Biochemist: The target is the pectinesterase inhibitor domain-containing protein from apple, Malus domestica, possibly just one domain of it. The binder is a nanobody of 118 residues.
Target sequence: MPRAIIRFQHTPPPPLQSDVRTARALNSCVELFQYAVDCFHNALAFMDQLGTPGTPSFHDQIWKTNVQLTAAGTNAQTCQESFDIVKDGPLKTEVSNRVDDLSKLAGNALSLLVKIG
Starting nanobody sequence: QVQLVESGGGLVRPGGSLRLSCAASGSISSLDLMGWYRQAPGKQRELVARIYSSGSTGYADSVKGRFTISRDNAKNAVYLQMNSLKPEDTAVYYCNAFRAGGSASFYWGQGTQVTVSS

The two are predicted to dock like this:
């Protein structure tokens, strides 16, 4: 059943080039963030399957977890860096907070991995 | 901020050896994990070797027994000794580091090309 969806588009005059830069940075960052979230989920799955320390299977899962956590953290940082050129404001703050959350989760998990390995 | 710069790549014949170096602009004693990744054309970047601050190491199955990672805190560097090189080792090799803490950081070098060919 179709519904009228209110999509306000361009009610006020658009801010100049800063809005275009913000839109590009946001699109790039959304893709990087989605990839990072997928990597983080993969890492958690491998960590759930660690098994007995010292076995080949344990080392294999640690190895895979390391790769995924590093990928997650790297892509979160790349997203943050893509936003450095955007002027300060509520959107930039929200993106930075989301990136910071994921980066800290990946980093905290990797820090624990370092102590196990 | 830590900057990582790789060197030591080049062209070598199968069976040959190369030693890659990764120089850090800051003290590597503050880095919790360092390692080497590689990326061949058309492939995903893969972890080759890692070294923990404890000195513990790990290797990809494809390089075990041939490659050795080491670190030298006095020289602020990490090395990858690559022996018995095969054409399959051809790739760009990247140094990577991780620093834990409240503002955890991941660092990457720009890469150095290794080509193993007759």
């Amino acid at each position: 059943m179709p519904r009228a969806i209110i999509r306000f588009q361009h009610t006020p005059p658009p801010p100049l080039q800063s809005d275009v830069r913000t839109a590009r940075a946001l699109n790039s960052c959304v893709e990087l963030f989605q990839y990072a979230v997928d990597c983080f989920h993969n890492a958690l799955a491998f960590m759930d399957q660690l098994g007995t320390p010292g076995t080949p299977s344990f080392h294999d899962q640690i190895w895979k977890t390391n790769v995924q956590l590093t990928a997650a953290g790297t892509n979160a940082q790349t997203c943050q860096e893509s936003f450095d050129i955007v002027k300060d404001g509520p959107l930039k703050t929200e993106v930075s907070n989301r990136v910071d959350d994921l980066s800290k989760l990946a980093g905290n998990a990797l820090s624990l991995l370092v102590k196990i390995g | 901020q830590v900057q990582l710069v790789e060197s030591g790549g080049g062209l070598v014949r199968p069976g040959g050896s190369l030693r890659l170096s990764c120089a850090a602009s800051g003290s590597i004693s503050s880095l919790d994990l360092m390692g080497w990744y590689r990326q061949a054309p058309g492939k995903q970047r893969e972890l080759v070797a890692r070294i923990y601050s404890s000195g513990s190491t790990g290797y990809a199955d494809s390089v075990k027994g041939r490659f050795t990672i080491s670190r030298d805190n006095a020289k602020n560097a990490v090395y990858l000794q690559m022996n018995s090189l095969k054409p399959e080792d051809t790739a760009v090799y990247y140094c990577n580091a991780f620093r834990a803490g409240g503002s955890a950081s991941f660092y990457w070098g720009q890469g150095t090309q290794v080509t193993v060919s007759s």
Both chains are numbered straight along the sequences shown, not by an antibody scheme. Where does the nanobody sit?

Structural biologist: Mostly against target helices. In the starting model, nanobody Leu47, Arg50 and Ala60 lie against target Trp63, with Leu47 also on Val67. Leu33 and Tyr52 meet Val114, and Tyr52 reaches Gly117, whose backbone is hydrogen-bonded by the Ser56 side chain. From CDR3, Phe98, Ala104 and Phe106 cover a patch including Thr70, Gly73, Gln77, Gly107 and Leu110. Trp108 sits on Thr70 and Thr74, with a hydrogen bond to Thr74. None of this was measured: the structures and every effect on binding are a model's predictions.

Biochemist: The first step is tyrosine 52 to phenylalanine, in CDR2. The tyrosine rests on target Val114 and Gly117, and the swap removes only its hydroxyl. What happens?

Structural biologist: It is predicted to be strongly deleterious, so the parent sequence keeps Tyr52. The model no longer places the nanobody with confidence, which leaves no reliable contacts to read. The lost hydroxyl is an obvious suspect, but one swap cannot establish that.

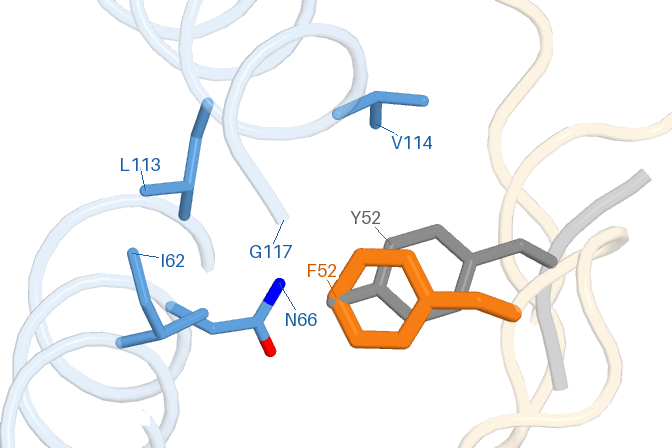
Close-up of tyrosine 52 to phenylalanine, with the old side chain gray, the new one orange and the target's residues blue, among them Val114 and Gly117. Only one of the repeated predictions is pictured each time, with dashes for its possible hydrogen bonds; a bond that most other predictions lack is treated as absent in the text.

Biochemist: Next, phenylalanine 106 to tyrosine, in CDR3. The phenylalanine lies against target Thr70, Gly73, Gln77 and Leu110, and its backbone hydrogen-bonds to Gln77. Does adding a hydroxyl help?

Structural biologist: No, the swap ranks lower, and Phe106 stays. The backbone bond to Gln77 survives, and the tyrosine side chain gains a hydrogen bond to the backbone of Gly107. However, its packing on Thr70 and Leu110 is gone, with Thr74 touched instead. Probably the polar hydroxyl suits this largely greasy spot less well.

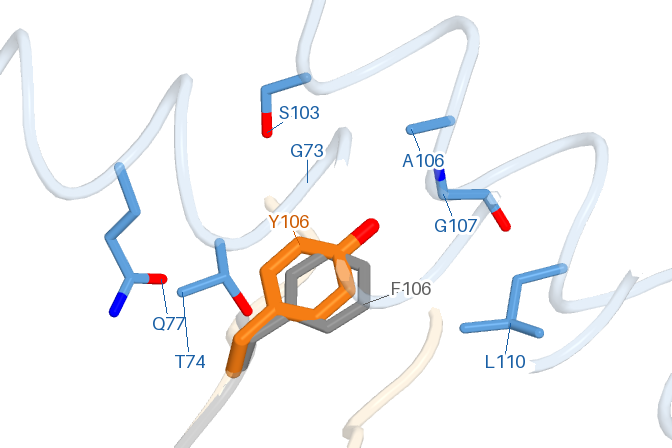
Close-up of phenylalanine 106 to tyrosine, with target residues including Gly73, Gln77, Gly107 and Leu110.

Biochemist: The third step is serine 105 to glutamate, right beside Phe106. The serine makes only slight contact with target Gln77. Could a longer, charged side chain do more?

Structural biologist: The modelled interface deteriorates, and Ser105 is kept. Glutamate grazes Gln77 no more firmly than serine did. The negative charge may be a cost with nothing to repay it, though the contacts alone don't show this.

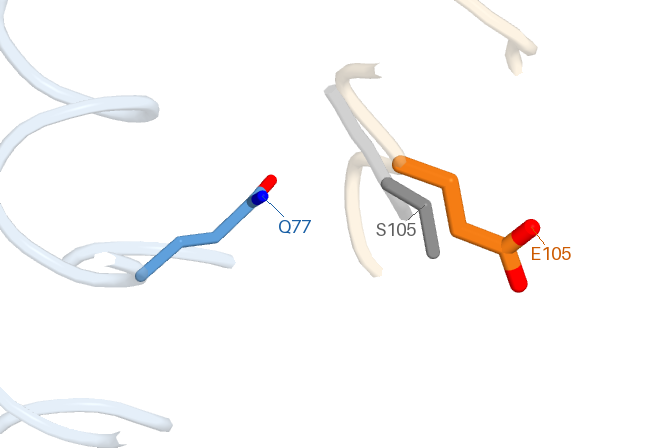
Close-up of serine 105 to glutamate, with target Gln77.

Biochemist: Now arginine 50 to alanine, in CDR2. The arginine lies along target Trp63. How much does that long side chain matter?

Structural biologist: A great deal, by this prediction: the swap is expected to impair binding severely, and the parent sequence keeps Arg50. The model finds no dependable placement for the variant. Alanine is probably too short to cover Trp63 as arginine does.

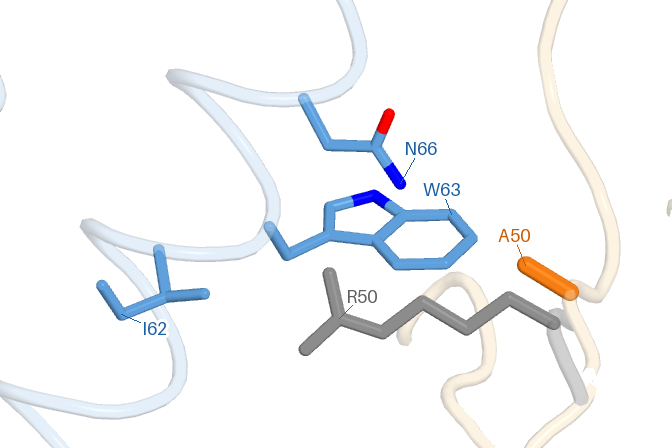
Close-up of arginine 50 to alanine, with target Ile62, Trp63 and Asn66.

Biochemist: Step five returns to position 52, this time tyrosine to leucine. The tyrosine still touches target Val114 and Gly117, and leucine gives up both the ring and the hydroxyl.

Structural biologist: This one is predicted to bind more tightly, so Leu52 enters the parent sequence. Leucine keeps the contact with Val114 but not the one with Gly117. A compact, greasy side chain plausibly suits Val114. The result also means that losing the hydroxyl cannot by itself explain the phenylalanine result, which the contacts leave open.

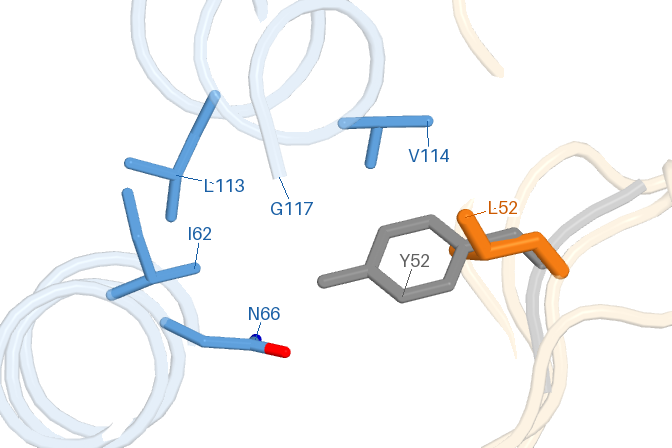
Close-up of tyrosine 52 to leucine, with target residues including Asn66, Leu113, Val114 and Gly117.

Biochemist: With Leu52 in place, the next step is phenylalanine 98 to leucine, in CDR3. The phenylalanine now covers target Gly107, Leu110 and Ser111. Will leucine serve here too?

Structural biologist: It ranks far lower, and Phe98 stays. The complex loses its confident placement, so there are no new contacts to trust. Leucine is greasy but smaller and not aromatic, so it probably fills this space poorly.

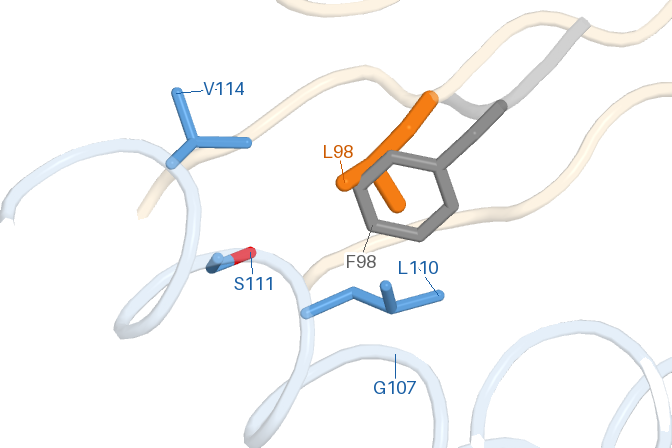
Close-up of phenylalanine 98 to leucine, with target Gly107, Leu110, Ser111 and Val114.

Biochemist: Step seven is leucine 33 to arginine, in CDR1. In the current parent sequence, the leucine sits on target Leu110. What does a long, positive side chain do there?

Structural biologist: It is predicted to bind more weakly, so Leu33 remains. That is despite several gains: Arg33 hydrogen-bonds to Asn66 and Thr70 and lies against Asn66. Elsewhere, the Arg50 side chain bonds to the backbone of Gly117, and Leu52 reaches Gly117 as well. The likely price is a charge placed where a greasy side chain had covered Leu110.

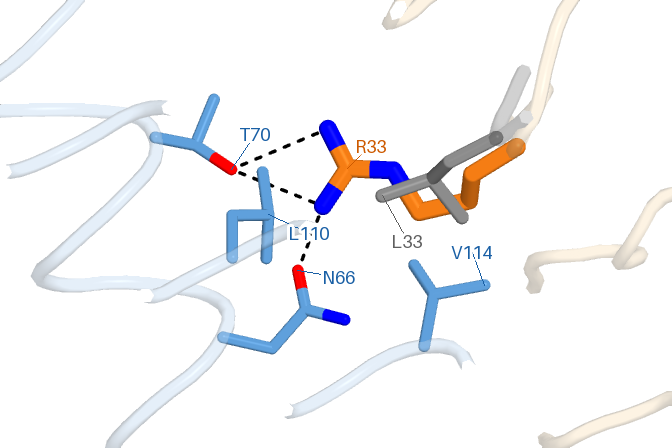
Close-up of leucine 33 to arginine, with target Asn66, Thr70, Leu110 and Val114.

Biochemist: Then tyrosine 59 to glycine, at the end of CDR2. The tyrosine only brushes target Trp63, so is its side chain dispensable?

Structural biologist: Apparently not: the swap is predicted to be highly deleterious, and Tyr59 is retained. Position 59 still skims Trp63, but the whole nanobody shifts on the target. So small a direct contact doesn't account for so large an effect. Glycine's flexibility may loosen this stretch.

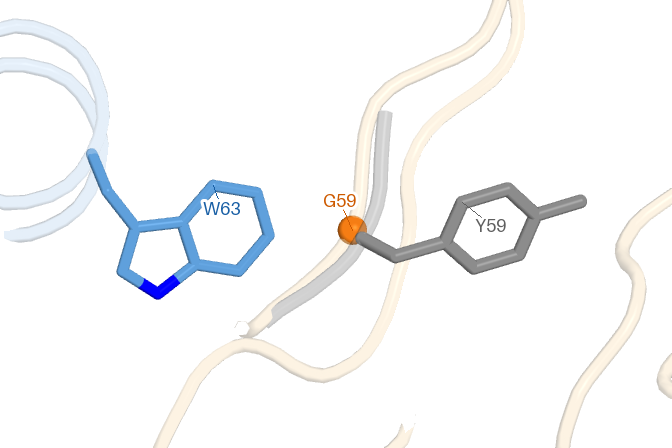
Close-up of tyrosine 59 to glycine, the old binder laid onto the new pose, with target Trp63.

Biochemist: Back to position 98, with phenylalanine to proline. The phenylalanine still covers target Gly107, Leu110 and Ser111.

Structural biologist: Predicted binding is again badly impaired, and Phe98 stays. Proline keeps only a faint touch on Leu110. Leu33 also loses Leu110, and Phe106 no longer packs on Gln77. A new hydrogen bond between nanobody Tyr37 and target Thr70 doesn't make up for this. As with leucine, the missing aromatic bulk is the likely problem.

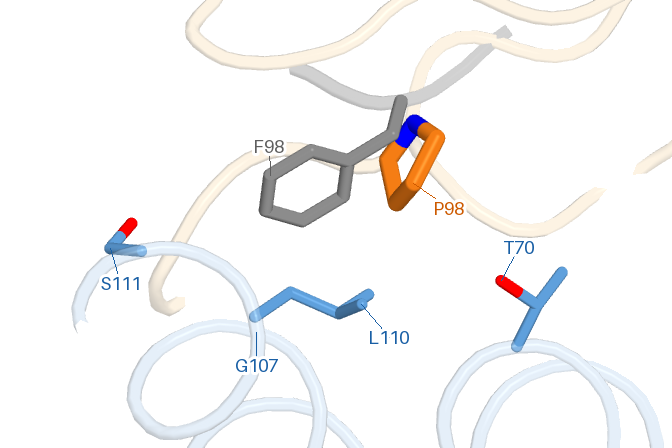
Close-up of phenylalanine 98 to proline, with target Thr70, Gly107, Leu110 and Ser111.

Biochemist: Step ten is serine 103 to aspartate, in CDR3. The serine has no steady contact with the target. Is the position free to change?

Structural biologist: Not to aspartate, it seems: the swap ranks lower, and Ser103 stays. Aspartate has no steady contact either, so the interface doesn't explain the drop. An added negative charge may disturb the loop itself, but that is a guess.

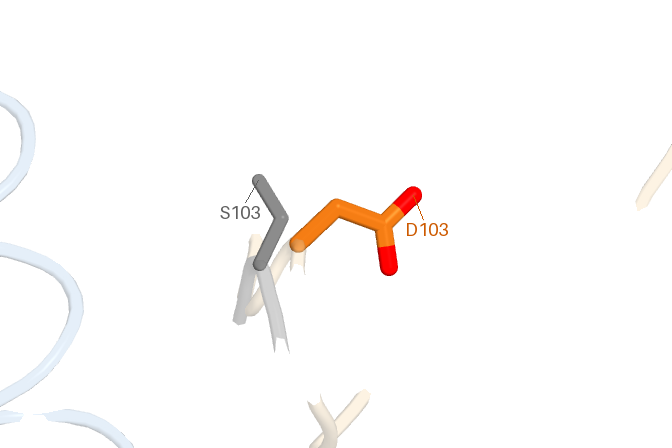
Close-up of serine 103 to aspartate, with no target residue near enough to be drawn.

Biochemist: Position 33 again, now leucine to histidine. The leucine rests on target Leu110. Histidine is smaller than arginine, so is it easier to accommodate?

Structural biologist: It too is predicted to impair binding, and Leu33 remains. Histidine makes only light contact with Leu110 and Val114, and Phe98 loses its packing on Ser111. Like arginine, histidine is more polar than leucine, which probably suits this greasy patch less.

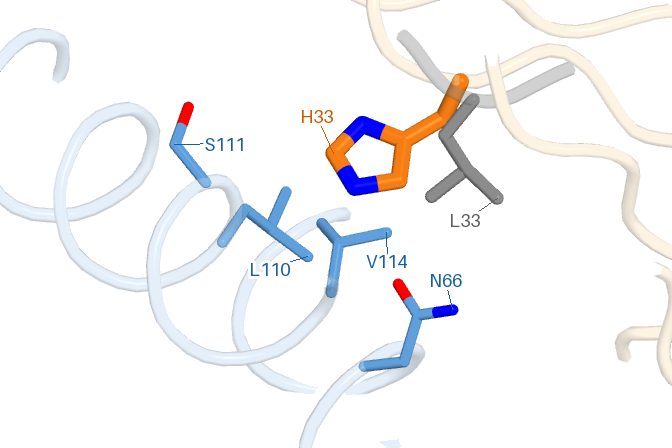
Close-up of leucine 33 to histidine, with target Asn66, Leu110, Ser111 and Val114.

Biochemist: And tyrosine 59 to histidine? The tyrosine has that same slight contact with target Trp63, but this swap keeps a ring.

Structural biologist: The predicted effect is neutral, so the parent sequence keeps Tyr59. Histidine brushes Trp63 much as tyrosine did. Set beside the glycine result, this suggests that the position needs a substantial side chain but not specifically tyrosine.

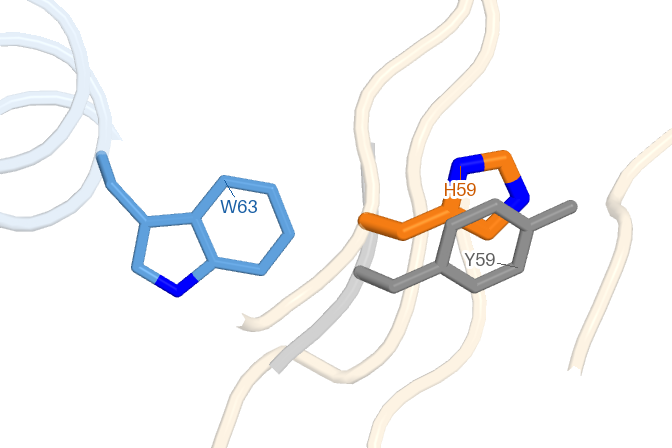
Close-up of tyrosine 59 to histidine, with target Trp63.

Biochemist: Next door, glycine 58 to isoleucine. The glycine lies close to target Trp63 with little real contact. Could a greasy side chain use that surface?

Structural biologist: The modelled interface deteriorates sharply, and Gly58 stays. The model cannot settle on a placement, so any contact with Trp63 is unreliable. Isoleucine is far bulkier than glycine, and there may simply be no room for it.

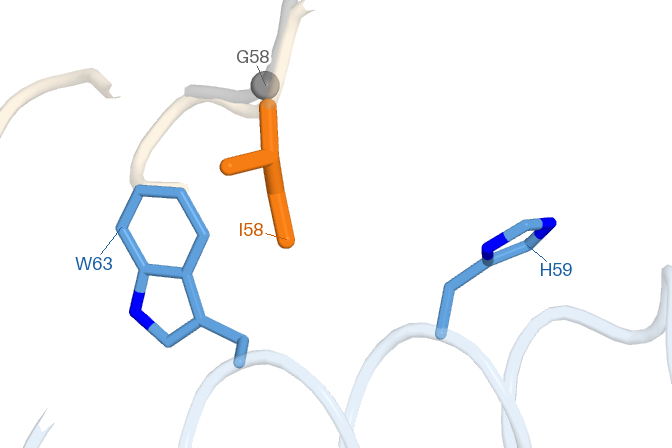
Close-up of glycine 58 to isoleucine, the variant laid onto the earlier design's pose, with target His59 and Trp63.

Biochemist: Step fourteen is phenylalanine 106 to arginine. The phenylalanine now touches target Thr70, Gly73, Gln77, Ala106, Gly107 and Leu110, and its backbone still bonds to Gln77.

Structural biologist: This is predicted to be strongly deleterious, and Phe106 is kept. No trustworthy arrangement of the complex remains. Arginine brings a positive charge to a mostly greasy surface, a harsher change than tyrosine's hydroxyl.

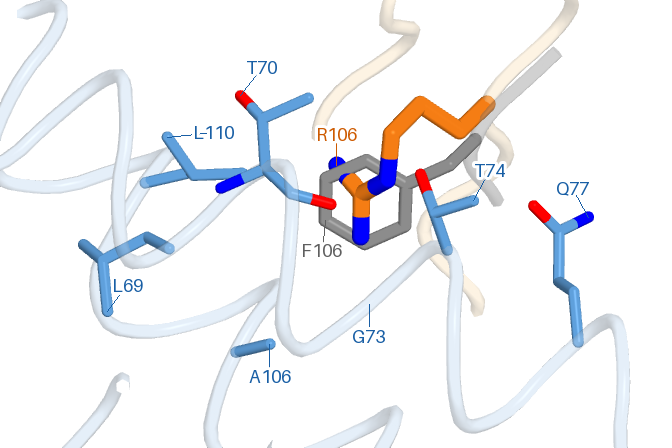
Close-up of phenylalanine 106 to arginine, with target residues including Thr70, Gly73, Gln77 and Leu110.

Biochemist: Then glycine 102 to proline, in CDR3. The glycine has at most a glancing contact with target Lys104. Does proline offer anything here?

Structural biologist: Yes, it is predicted to improve binding, and Pro102 joins Leu52 in the parent sequence. The touch on Lys104 is as slight as before, so new contacts don't explain the gain. Proline is much more rigid than glycine, which may help to hold the loop in a suitable shape.

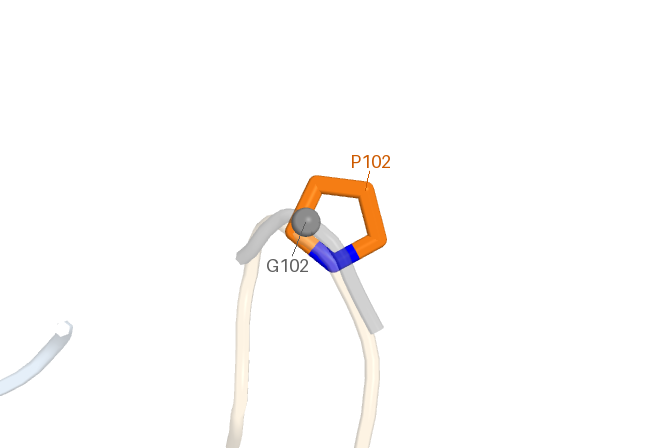
Close-up of glycine 102 to proline, with no target residue near enough to be drawn.

Biochemist: Now arginine 50 to asparagine. In this parent sequence, the arginine touches target Trp63, Asn66 and Gly117 only lightly. Is a shorter polar side chain enough?

Structural biologist: It ranks far lower, so Arg50 stays. Asparagine does pack against Trp63, but Ala60 loses its own contact there. Alanine failed here too, and both replacements lack arginine's length and charge. The contacts don't show which matters more.

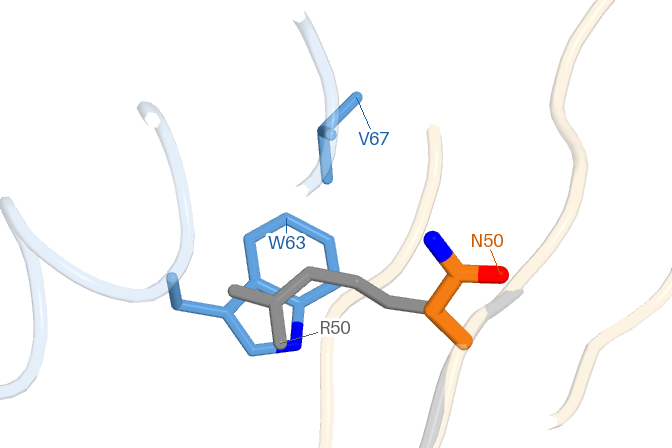
Close-up of arginine 50 to asparagine, the old binder laid onto the new pose, with target Trp63 and Val67.

Biochemist: And serine 105 to glutamine? The serine still makes only slight contact with target Gln77, and glutamine is about as long as glutamate but uncharged.

Structural biologist: The swap is predicted to make no real difference, so Ser105 stays. Glutamine touches Gln77 just as lightly. Since the size is tolerated, the charge is the likelier reason that glutamate ranked lower.

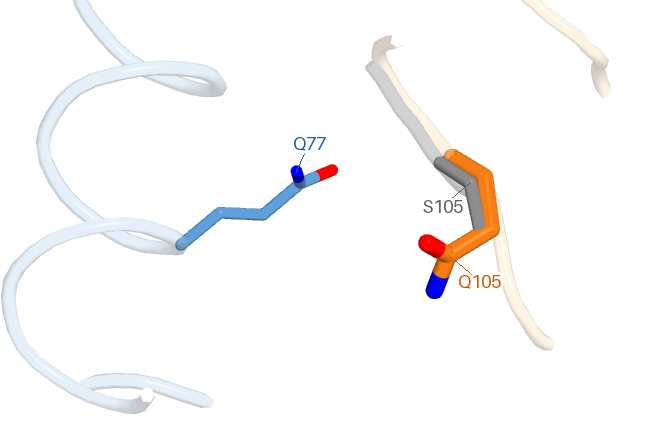
Close-up of serine 105 to glutamine, with target Gln77.

Biochemist: So which design stands as the overall best?

Structural biologist: The parent sequence with two swaps, tyrosine 52 to leucine and glycine 102 to proline.
Final nanobody sequence: QVQLVESGGGLVRPGGSLRLSCAASGSISSLDLMGWYRQAPGKQRELVARILSSGSTGYADSVKGRFTISRDNAKNAVYLQMNSLKPEDTAVYYCNAFRAGPSASFYWGQGTQVTVSS
It is predicted to bind far more tightly than the start, and its modelled interface is confident. Leu33, Leu47, Leu52, Ala60, Phe98, Phe106 and Trp108 hold the helices. Framework residues Tyr37, Gln44, Arg45 and Glu46 now also meet a target loop from Ile6 to Thr11, which was not among the starting contacts. Neither swapped residue touches that loop, so its contribution can't be assigned to either swap.

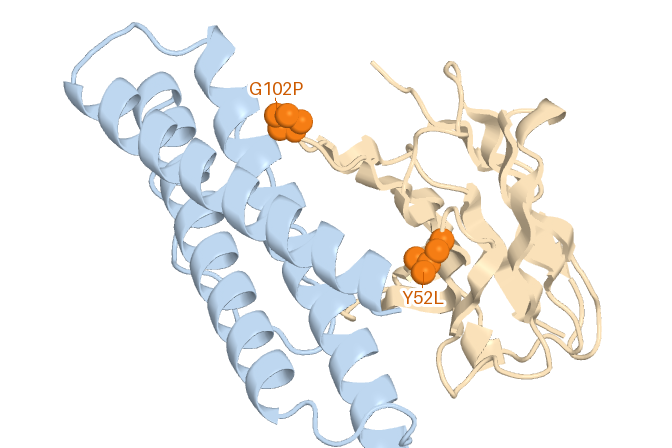
The whole final complex, with the target pale blue, the binder pale orange and the side chains that differ from the start shown as orange spheres.

Biochemist: What, then, does this target want from a binder?

Structural biologist: The predictions favor greasy side chains over the helical surface. Position 33 wants leucine against Leu110 and Val114, since arginine and histidine both rank lower. Position 52 favors leucine beside Val114, while phenylalanine fails for reasons that remain unclear. Positions 98 and 106 want phenylalanine: leucine and proline fail at the first, tyrosine and arginine at the second.

Around Trp63, the predictions favor keeping Arg50, a sizeable side chain at 59 (tyrosine or histidine) and glycine at 58. In CDR3, proline at 102 is favored, perhaps for its stiffness. Serine or glutamine suits 105, while acidic side chains at 103 and 105 are best avoided.

The broader lesson is that new hydrogen bonds don't guarantee a better prediction. Arg33 and Tyr106 both gain them, yet both rank lower, probably because they put polarity where this target offers a greasy surface.